# Minibinder design against high-potential iron-sulfur protein

The target was high-potential iron-sulfur protein from Gammaproteobacteria.

Target sequence: MEPDQSTGEQPTESSAADADADAADAQAGSQDASANETQPKLSEDSPQAKRLAYVHDADDVIASEQPRYEEGQQCTNCQLYQGTPDDEWAGCPLFAGKLVKGTGWCNAYAPRSG

Starting binder sequence: RRRRFFRSARSRNDEDEILEQVIEIIEDTIDELEEKLRRGNGSGLDERRIEKQIKKLKETKEKIAEQIEARRRR

The predicted pose of the binder on its target:
């Protein structure tokens, strides 16, 4: 009779797994996981992004094809950007459920000072 | 009978089409947000957030519409 059945060698049989679980529980705050993963990042290839010519980097804008584009325009200074300039990714009402990059740009850009 | 002139409308039409398309997308977005308010499924904070988004979208639409009107007066 053998309590550890040689065919069932799982890493959970040893008492070391129990001790590691206690240490991990004491070590980790449970508050890490939710804030950064509430919304996916907008893809430049998505239909939503394409219809507004959205890009993650305003330097990638093709100025000859985008007559509204002016240097210095980006989401962080856009009226519709839902974050602060310190936020690298934030919401925009034109891309519901997605985050836009603060350095990005799209055809719906509206300056705050305008 | 007068002939229609399409040559200058092409360049002018491209800029006006871009602005009109942005307005249509903004209007569609406003409609979607108003439908979310009609469902009444969010918290009161979410509803206020959506109302502020609609206000900013309407202001942006008005600014773009003014740009189109100014171009038509030239």
């Amino acid at each position: 009779m053998e309590p550890d059945q040689s065919t069932g060698e799982q890493p959970t049989e040893s008492s070391a797994a129990d001790a590691d679980a206690d240490a991990a529980d004491a070590q980790a705050g449970s508050q890490d996981a939710s804030a950064n993963e509430t919304q996916p990042k907008l893809s430049e290839d998505s239909p939503q992004a394409k219809r507004l010519a959205y890009v993650h980097d305003a330097d990638d804008v093709i100025a000859s094809e985008q007559p509204r584009y002016e240097e210095g325009q980006q989401c962080t200074n856009c009226q519709l950007y839902q974050g602060t300039p310190d936020d690298e990714w934030a919401g925009c009402p034109l891309f519901a459920g997605k985050l836009v990059k603060g350095t990005g740009w799209c055809n719906a850009y509206a300056p705050r000072s305008g | 009978r007068r002939r229609r002139f399409f040559r200058s409308a092409r360049s002018r039409n491209d800029e006006d089409e871009i602005l009109e398309q942005v307005i249509e997308i903004i209007e569609d977005t406003i409609d979607e947000l108003e439908e979310k308010l009609r469902r009444g499924n969010g918290s009161g904070l979410d509803e206020r957030r959506i109302e502020k988004q609609i206000k900013k979208l309407k202001e942006t639409k008005e600014k773009i519409a003014e740009q189109i009107e100014a171009r038509r007066r030239r």

Every structure and binding outcome described here was predicted by computation, not measured.

## Round 1: T60V/I64M

Against the starting design, the T60V/I64M variant won on predicted affinity and became the parent. In the binder's second helix, T60 had hydrogen-bonded to target Q79 and touched A110. Valine, similar in size but nonpolar, rested against target Q79, L80 and A110, while binder E59 took up a hydrogen bond to Q79. Binder I64 had only grazed target R68, whereas the longer methionine reached A108. Better nonpolar packing probably helped, though the credit could not be divided between the substitutions.

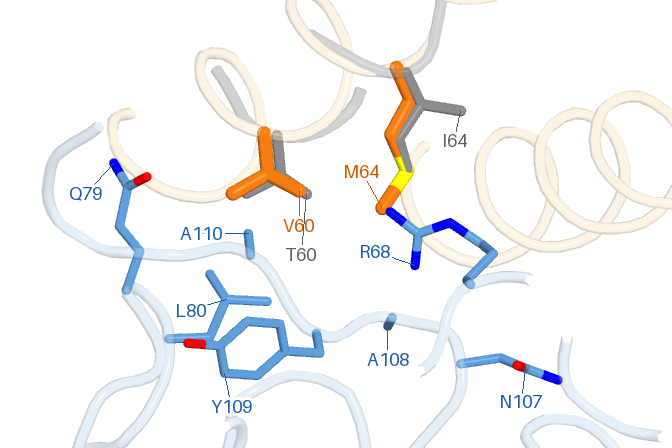
T60V/I64M beside target R68, Q79, L80, A108 and A110, with old side chains gray, new ones orange and target residues blue. These views use one predicted model apiece and draw its polar contacts as dashes; the description keeps to bonds found in a majority of the models.

## Round 2: I25L/V60F

When introduced into the parent, I25L/V60F plainly impaired predicted binding. In the binder's first helix, leucine at 25 kept target L52 but traded R51 for L94. F60 touched the same target residues as valine, yet binder T29 lost target L94, E59 lost its bond to Q79, and M64 left A108. The ring may have been too bulky to let its neighbors settle.

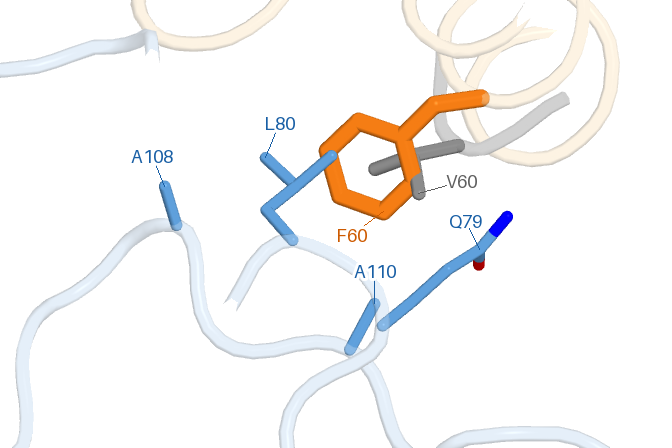
V60F with target Q79, L80, A108 and A110.

## Round 3: E15I/I25Y/T29L/E59T

The E15I/I25Y/T29L/E59T variant and the parent were predicted to bind about equally, so the parent stayed. Binder Y25 added target Q48 and L94, including a backbone hydrogen bond to the latter, and L29 kept threonine's contact with L94. However, binder I15 lost target R68, T59 could only brush Q79, and both L57 and V60 gave up some packing. The gains and losses may have cancelled.

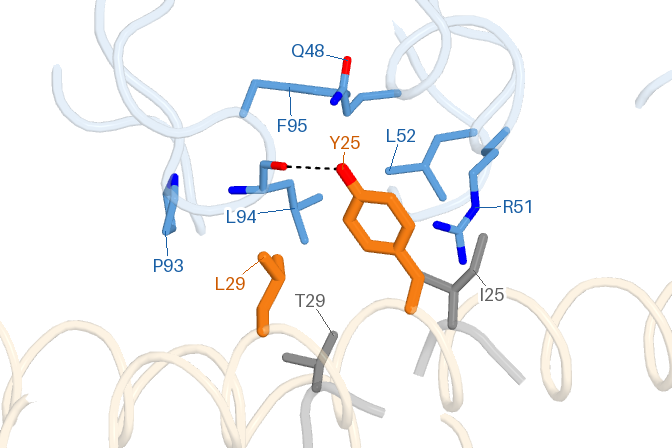
I25Y/T29L near target Q48, R51, L52 and L94.

## Round 4: E15K/L57F/E59K/M64R

The E15K/L57F/E59K/M64R variant was expected to bind far less tightly than the parent. It could not be placed reliably on the target, so its contacts offered no explanation. In the parent, binder E15 and M64 lay in the region of target R68, L57 sat against L80, P93 and L94, and E59 bonded to Q79. Positive charge near an arginine and crowding at 57 were possible causes.

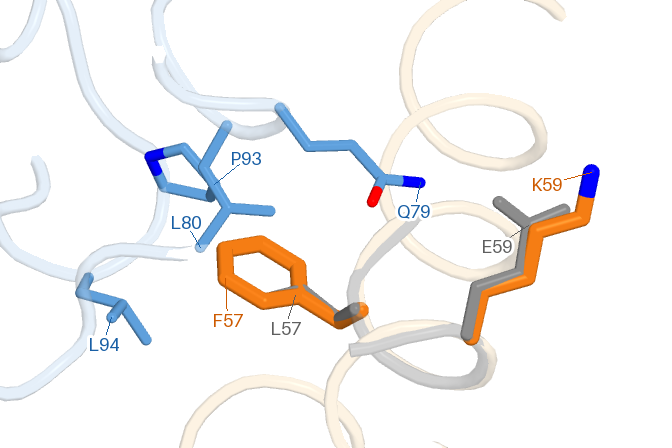
L57F/E59K, laid onto the parent's pose, with target Q79, L80, P93 and L94.

## Round 5: D14R

Given D14R, the model expected essentially unaltered binding, and the substitution was not kept. Binder D14, in the first helix, had no lasting contact with the target. Arginine reached toward target S64, E65 and P67 but only skimmed them, apparently too loosely to matter.

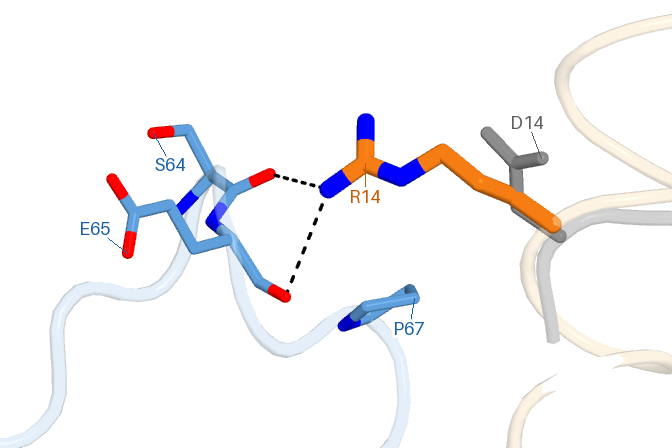
D14R beside target S64, E65 and P67.

## Round 6: I18V/V22I/K56L/L57F

Against the parent, the I18V/V22I/K56L/L57F variant lost on predicted affinity. Binder L56 leaned on target Q79 and L80, which lysine had hardly reached, and I22 and F57 kept their predecessors' partners. The shorter V18 lost target P67, however, and binder T29 came away from L94. Trimming position 18 or enlarging 57 could each have loosened the fit.

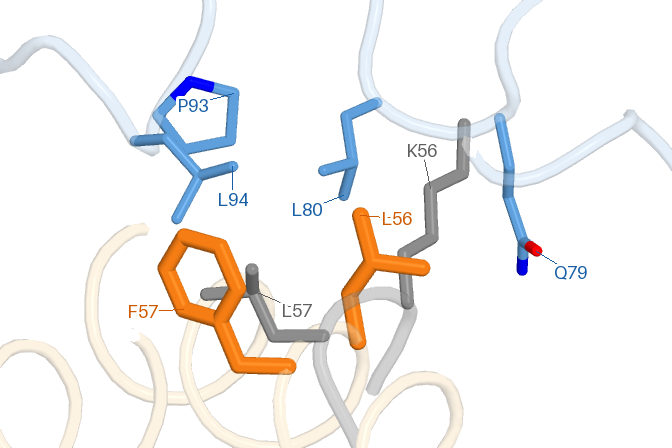
K56L/L57F with target Q79, L80, P93 and L94.

## Round 7: D14R/D16I/L45R/E69R

Introducing D14R/D16I/L45R/E69R improved predicted binding, and this variant became the parent. Binder R14 now hydrogen-bonded to the backbone of target E65 and lay against P67. Binder Q67 gained a bond to target R68 and V22 reached L52, while E15 lost R68.

Binder positions 16, 45 and 69 made no stable target contact before or after. Since D14R alone had changed little, they presumably contributed indirectly, perhaps through helix positioning or a more positive charge facing an acidic target.

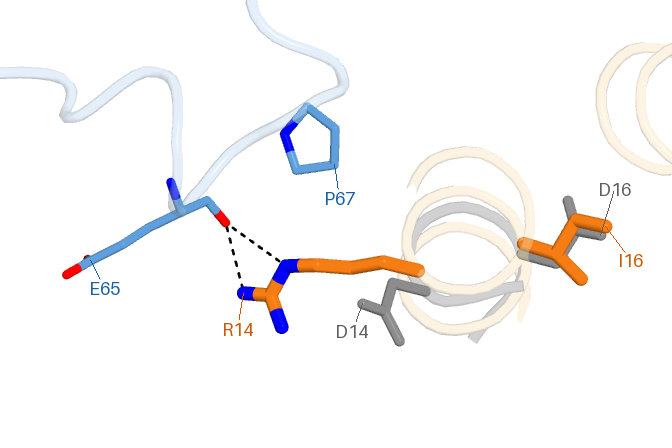
D14R/D16I with target E65 and P67.

## Round 8: Q21R/I25M/T29S/V60L

Compared with the parent, the Q21R/I25M/T29S/V60L variant came out as the weaker predicted binder. Binder R21 made a new contact with target R51, and M25 extended to Q48 and F95. But the smaller S29 all but let go of target L94, and L60 no longer touched Q79. Binder E59 and K63 also lost their bonds to Q79, although K56 found its backbone. Extra reach at one end seemingly did not repay these losses.

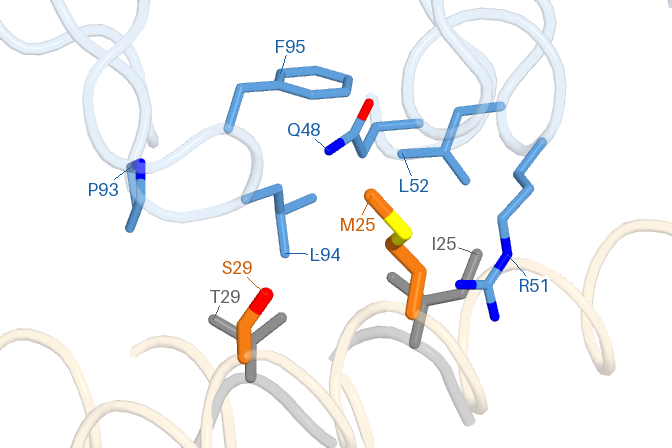
I25M/T29S near target Q48, R51, L52, L94 and F95.

## Round 9: R12G/L33K

The R12G/L33K variant was expected to bind about as well as the parent and was not adopted. Binder position 12 stayed clear of the target with either residue. Lysine at 33 reached target P93, which leucine had not, but this peripheral contact appeared to be worth little.

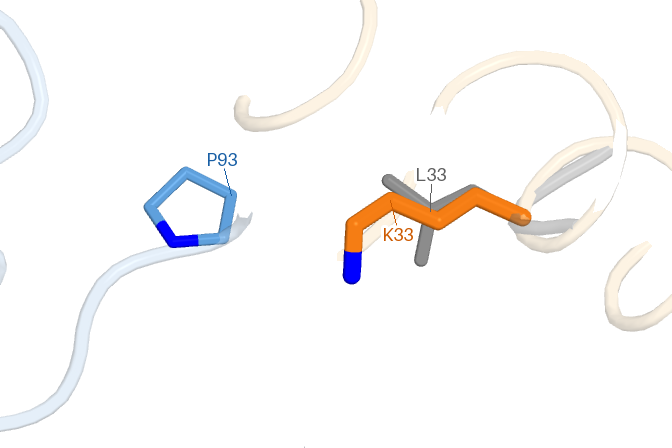
L33K beside target P93, with the parent laid onto the new pose.

## Round 10: K63Y

Given K63Y, the model expected improved binding, and the variant became the parent. In the binder's second helix, K63 had hydrogen-bonded to target Q79 and the backbone of P111. Tyrosine instead lay against A110 and P111, and binder M64 gained target R68. Binder E59 and Q67 lost their hydrogen bonds, and V22 left target L52.

This single substitution prevailed despite the loss of several polar contacts. A ring covering alanine and proline probably offered more than exposed hydrogen bonds, which must compete with water.

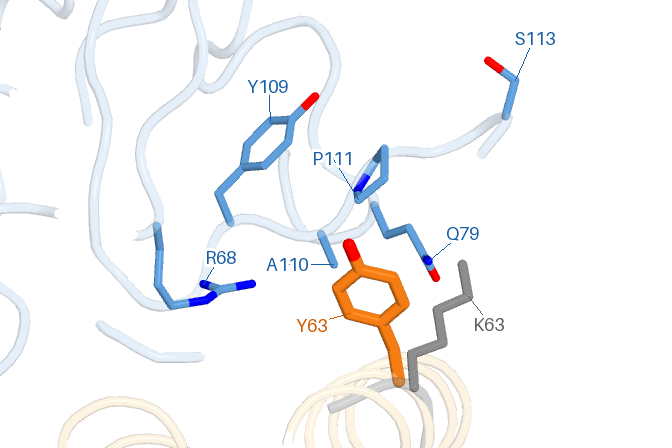
K63Y with target R68, Q79, A110 and P111.

## Round 11: I18Y/V60I

Against the parent, the I18Y/V60I variant lost heavily on predicted affinity. Binder I18 had bridged target P67, R68 and N107. Tyrosine kept only P67 and bonded to the E65 backbone, while binder R14 lost its hold on both, suggesting that the ring had displaced it. Binder I60 kept valine's partners, but a cost from its extra bulk could not be excluded.

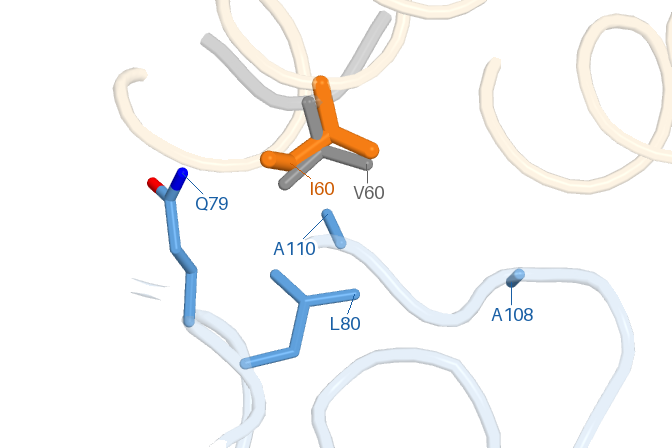
V60I with target Q79, L80, A108 and A110.

## Round 12: E15K/L19Y/K56S/M64N

When introduced into the parent, E15K/L19Y/K56S/M64N impaired predicted binding. Binder K15 and Y19 still touched target P67 and R68, respectively, and position 56 remained marginal. N64 exchanged methionine's packing against target R68 and A108 for a hydrogen bond to R68. Binder E59 regained its bond to target Q79, but R14 lost its bond to E65. That loss and the reduced nonpolar cover at 64 were both plausible causes.

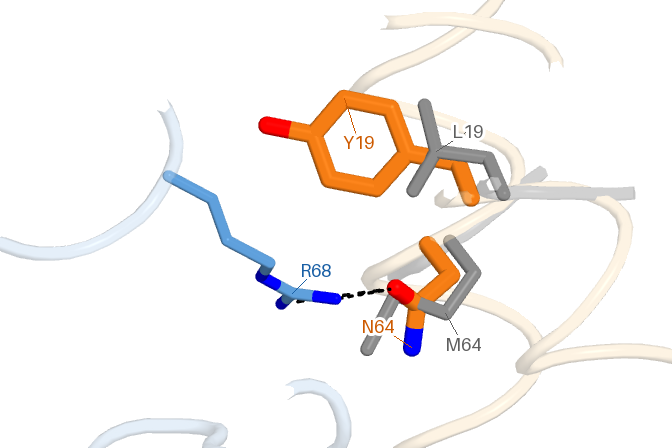
L19Y/M64N around target R68, with the parent laid onto the new pose.

## Round 13: Q53N/R74Q

Compared with the parent, the Q53N/R74Q variant was predicted to bind tighter, and it took over as parent. In the binder's second helix, Q53 had rested on target P93. The shorter asparagine kept that contact and added a hydrogen bond to target Q82. Position 74, at the binder's tail, stayed off the target, making N53 the likelier contributor, although it was never tried alone.

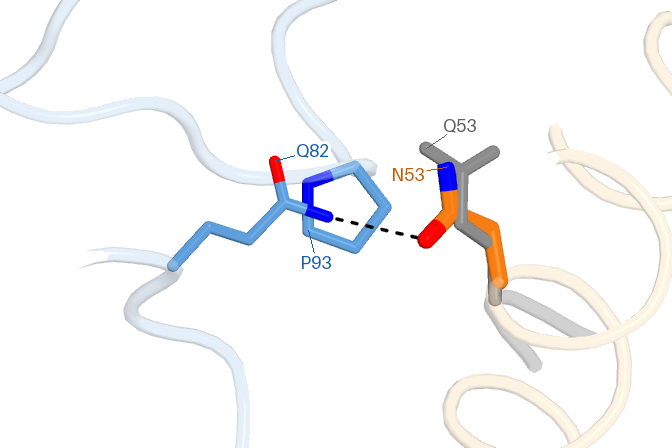
Q53N with target Q82 and P93.

## Round 14: D28E/L33Y

The D28E/L33Y variant was expected to bind about as well as the parent, which was retained. Neither binder position had engaged the target consistently. E28 now formed a salt bridge with target R51, and Y33 touched P93 and A96 while bonding to the P93 backbone. Solvent exposure at the rim may explain why these additions brought no clear gain.

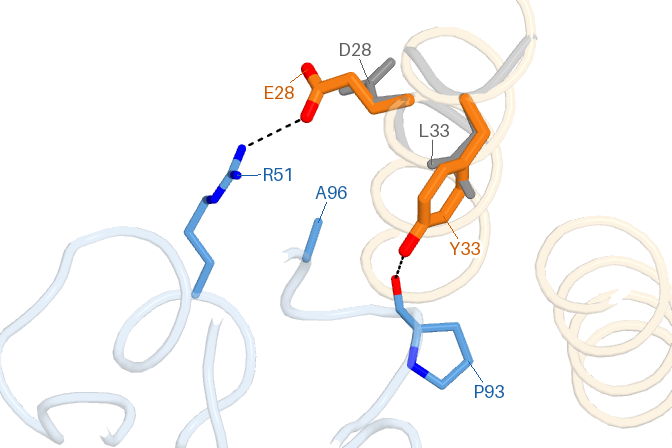
D28E/L33Y near target R51, P93 and A96, with the parent laid onto the new pose.

## Round 15: R14L/I26W

Given R14L/I26W, the model expected greatly diminished binding. Leucine at binder position 14 kept target P67 but could not replace arginine's hydrogen bonds to the S64 and E65 backbone. Binder I26 had just brushed target L94, whereas tryptophan pressed against L80 and L94, and target A110 passed from binder V60 to M64. Either the missing bonds or a ring wedged into the center could have been responsible.

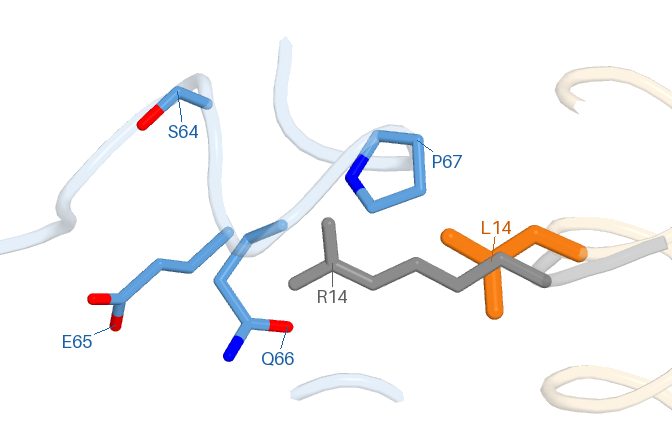
R14L beside target S64, E65, Q66 and P67.

## Round 16: L33Y/E59R

Against the parent, the L33Y/E59R variant roughly tied on predicted affinity and was not carried forward. Binder Y33 again touched target P93 and bonded to its backbone. Binder R59, like the glutamate before it, scarcely met target Q79, suggesting that charge at this position mattered little in this parent.

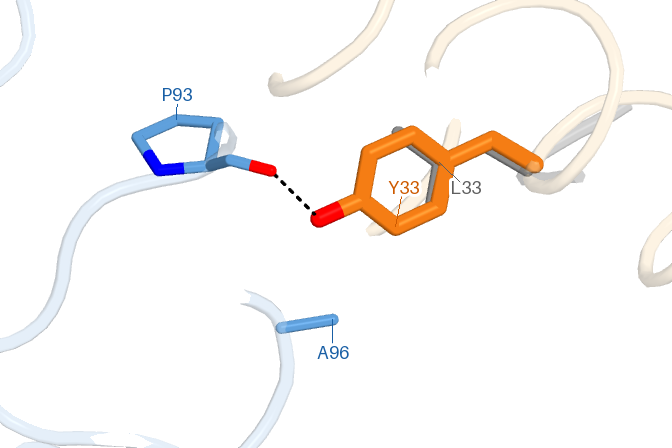
L33Y with target P93 and A96.

## Round 17: I18P/Y63R

Introducing I18P/Y63R severely impaired predicted binding, and the pose shifted. Proline, which tends to disrupt helices, lost all of binder I18's target contacts. Binder R63 replaced tyrosine's packing with hydrogen bonds to target Q79, S113 and the P111 backbone. Binder R14 and E15 left target P67, and M64 left R68. Regained contacts at binder V22 and E59 evidently did not compensate.

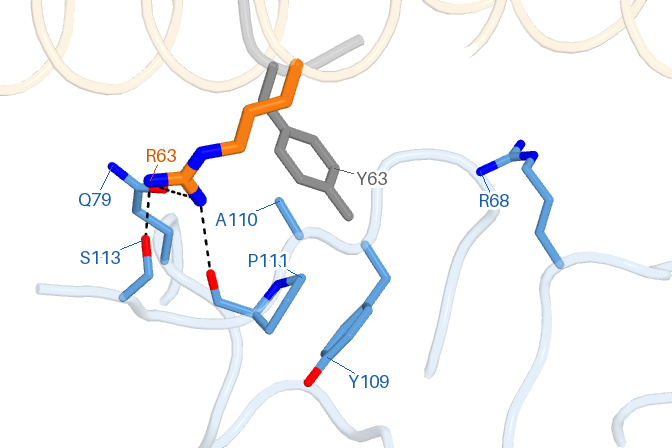
Y63R with target Q79, A110, P111 and S113.

## The final design and what the target favored

The best design came from round 13 and carried D14R/D16I/L45R/Q53N/T60V/K63Y/I64M/E69R/R74Q. Its interface was modelled with confidence, and it was predicted to bind far better than the starting design.

Final binder sequence: RRRRFFRSARSRNREIEILEQVIEIIEDTIDELEEKLRRGNGSGRDERRIEKNIKKLKEVKEYMAEQIRARRRQ

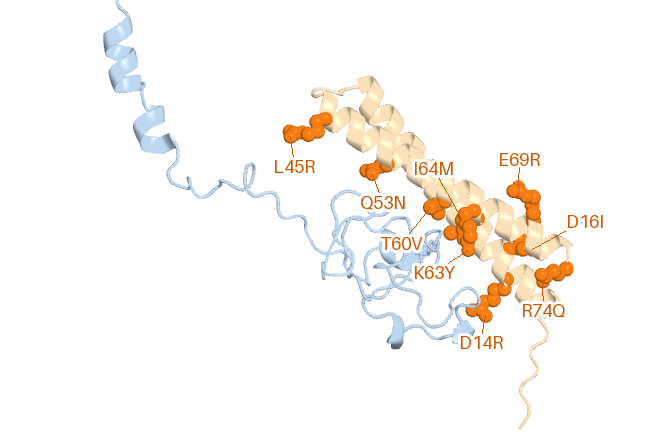
The final complex, with the target pale blue, the binder pale orange and side chains that differ from the start as orange spheres.

The predictions favored a core of modestly sized nonpolar side chains. On the binder's first helix, I18 covered target P67, R68 and N107, V22 covered N107 and A108, and I25 covered R51 and L52. Binder E15, L19 and T29 added contacts with target P67, R68 and L94, respectively. On the second helix, L57 met target L80, P93 and L94, V60 met Q79, L80 and A110, and the flexible M64 spanned R68 and A108.

At the edges, the predictions favored an aromatic ring at binder position 63 over target A110 and P111, the only gain traced to a single substitution. They also supported arginine at 14, bonding to the target's S64 and E65 backbone, and a short amide at 53, bonding to Q82. Extra rim contacts from binder positions 28 and 33 brought no evident benefit.

The predictions argued against replacing binder I18, enlarging I26, L57 or V60, making position 64 polar, or giving up R14 or Y63. These warnings all came from combined substitutions, so individual blame remained uncertain. Overall, the models favored preserving close nonpolar packing over trading it for hydrogen bonds.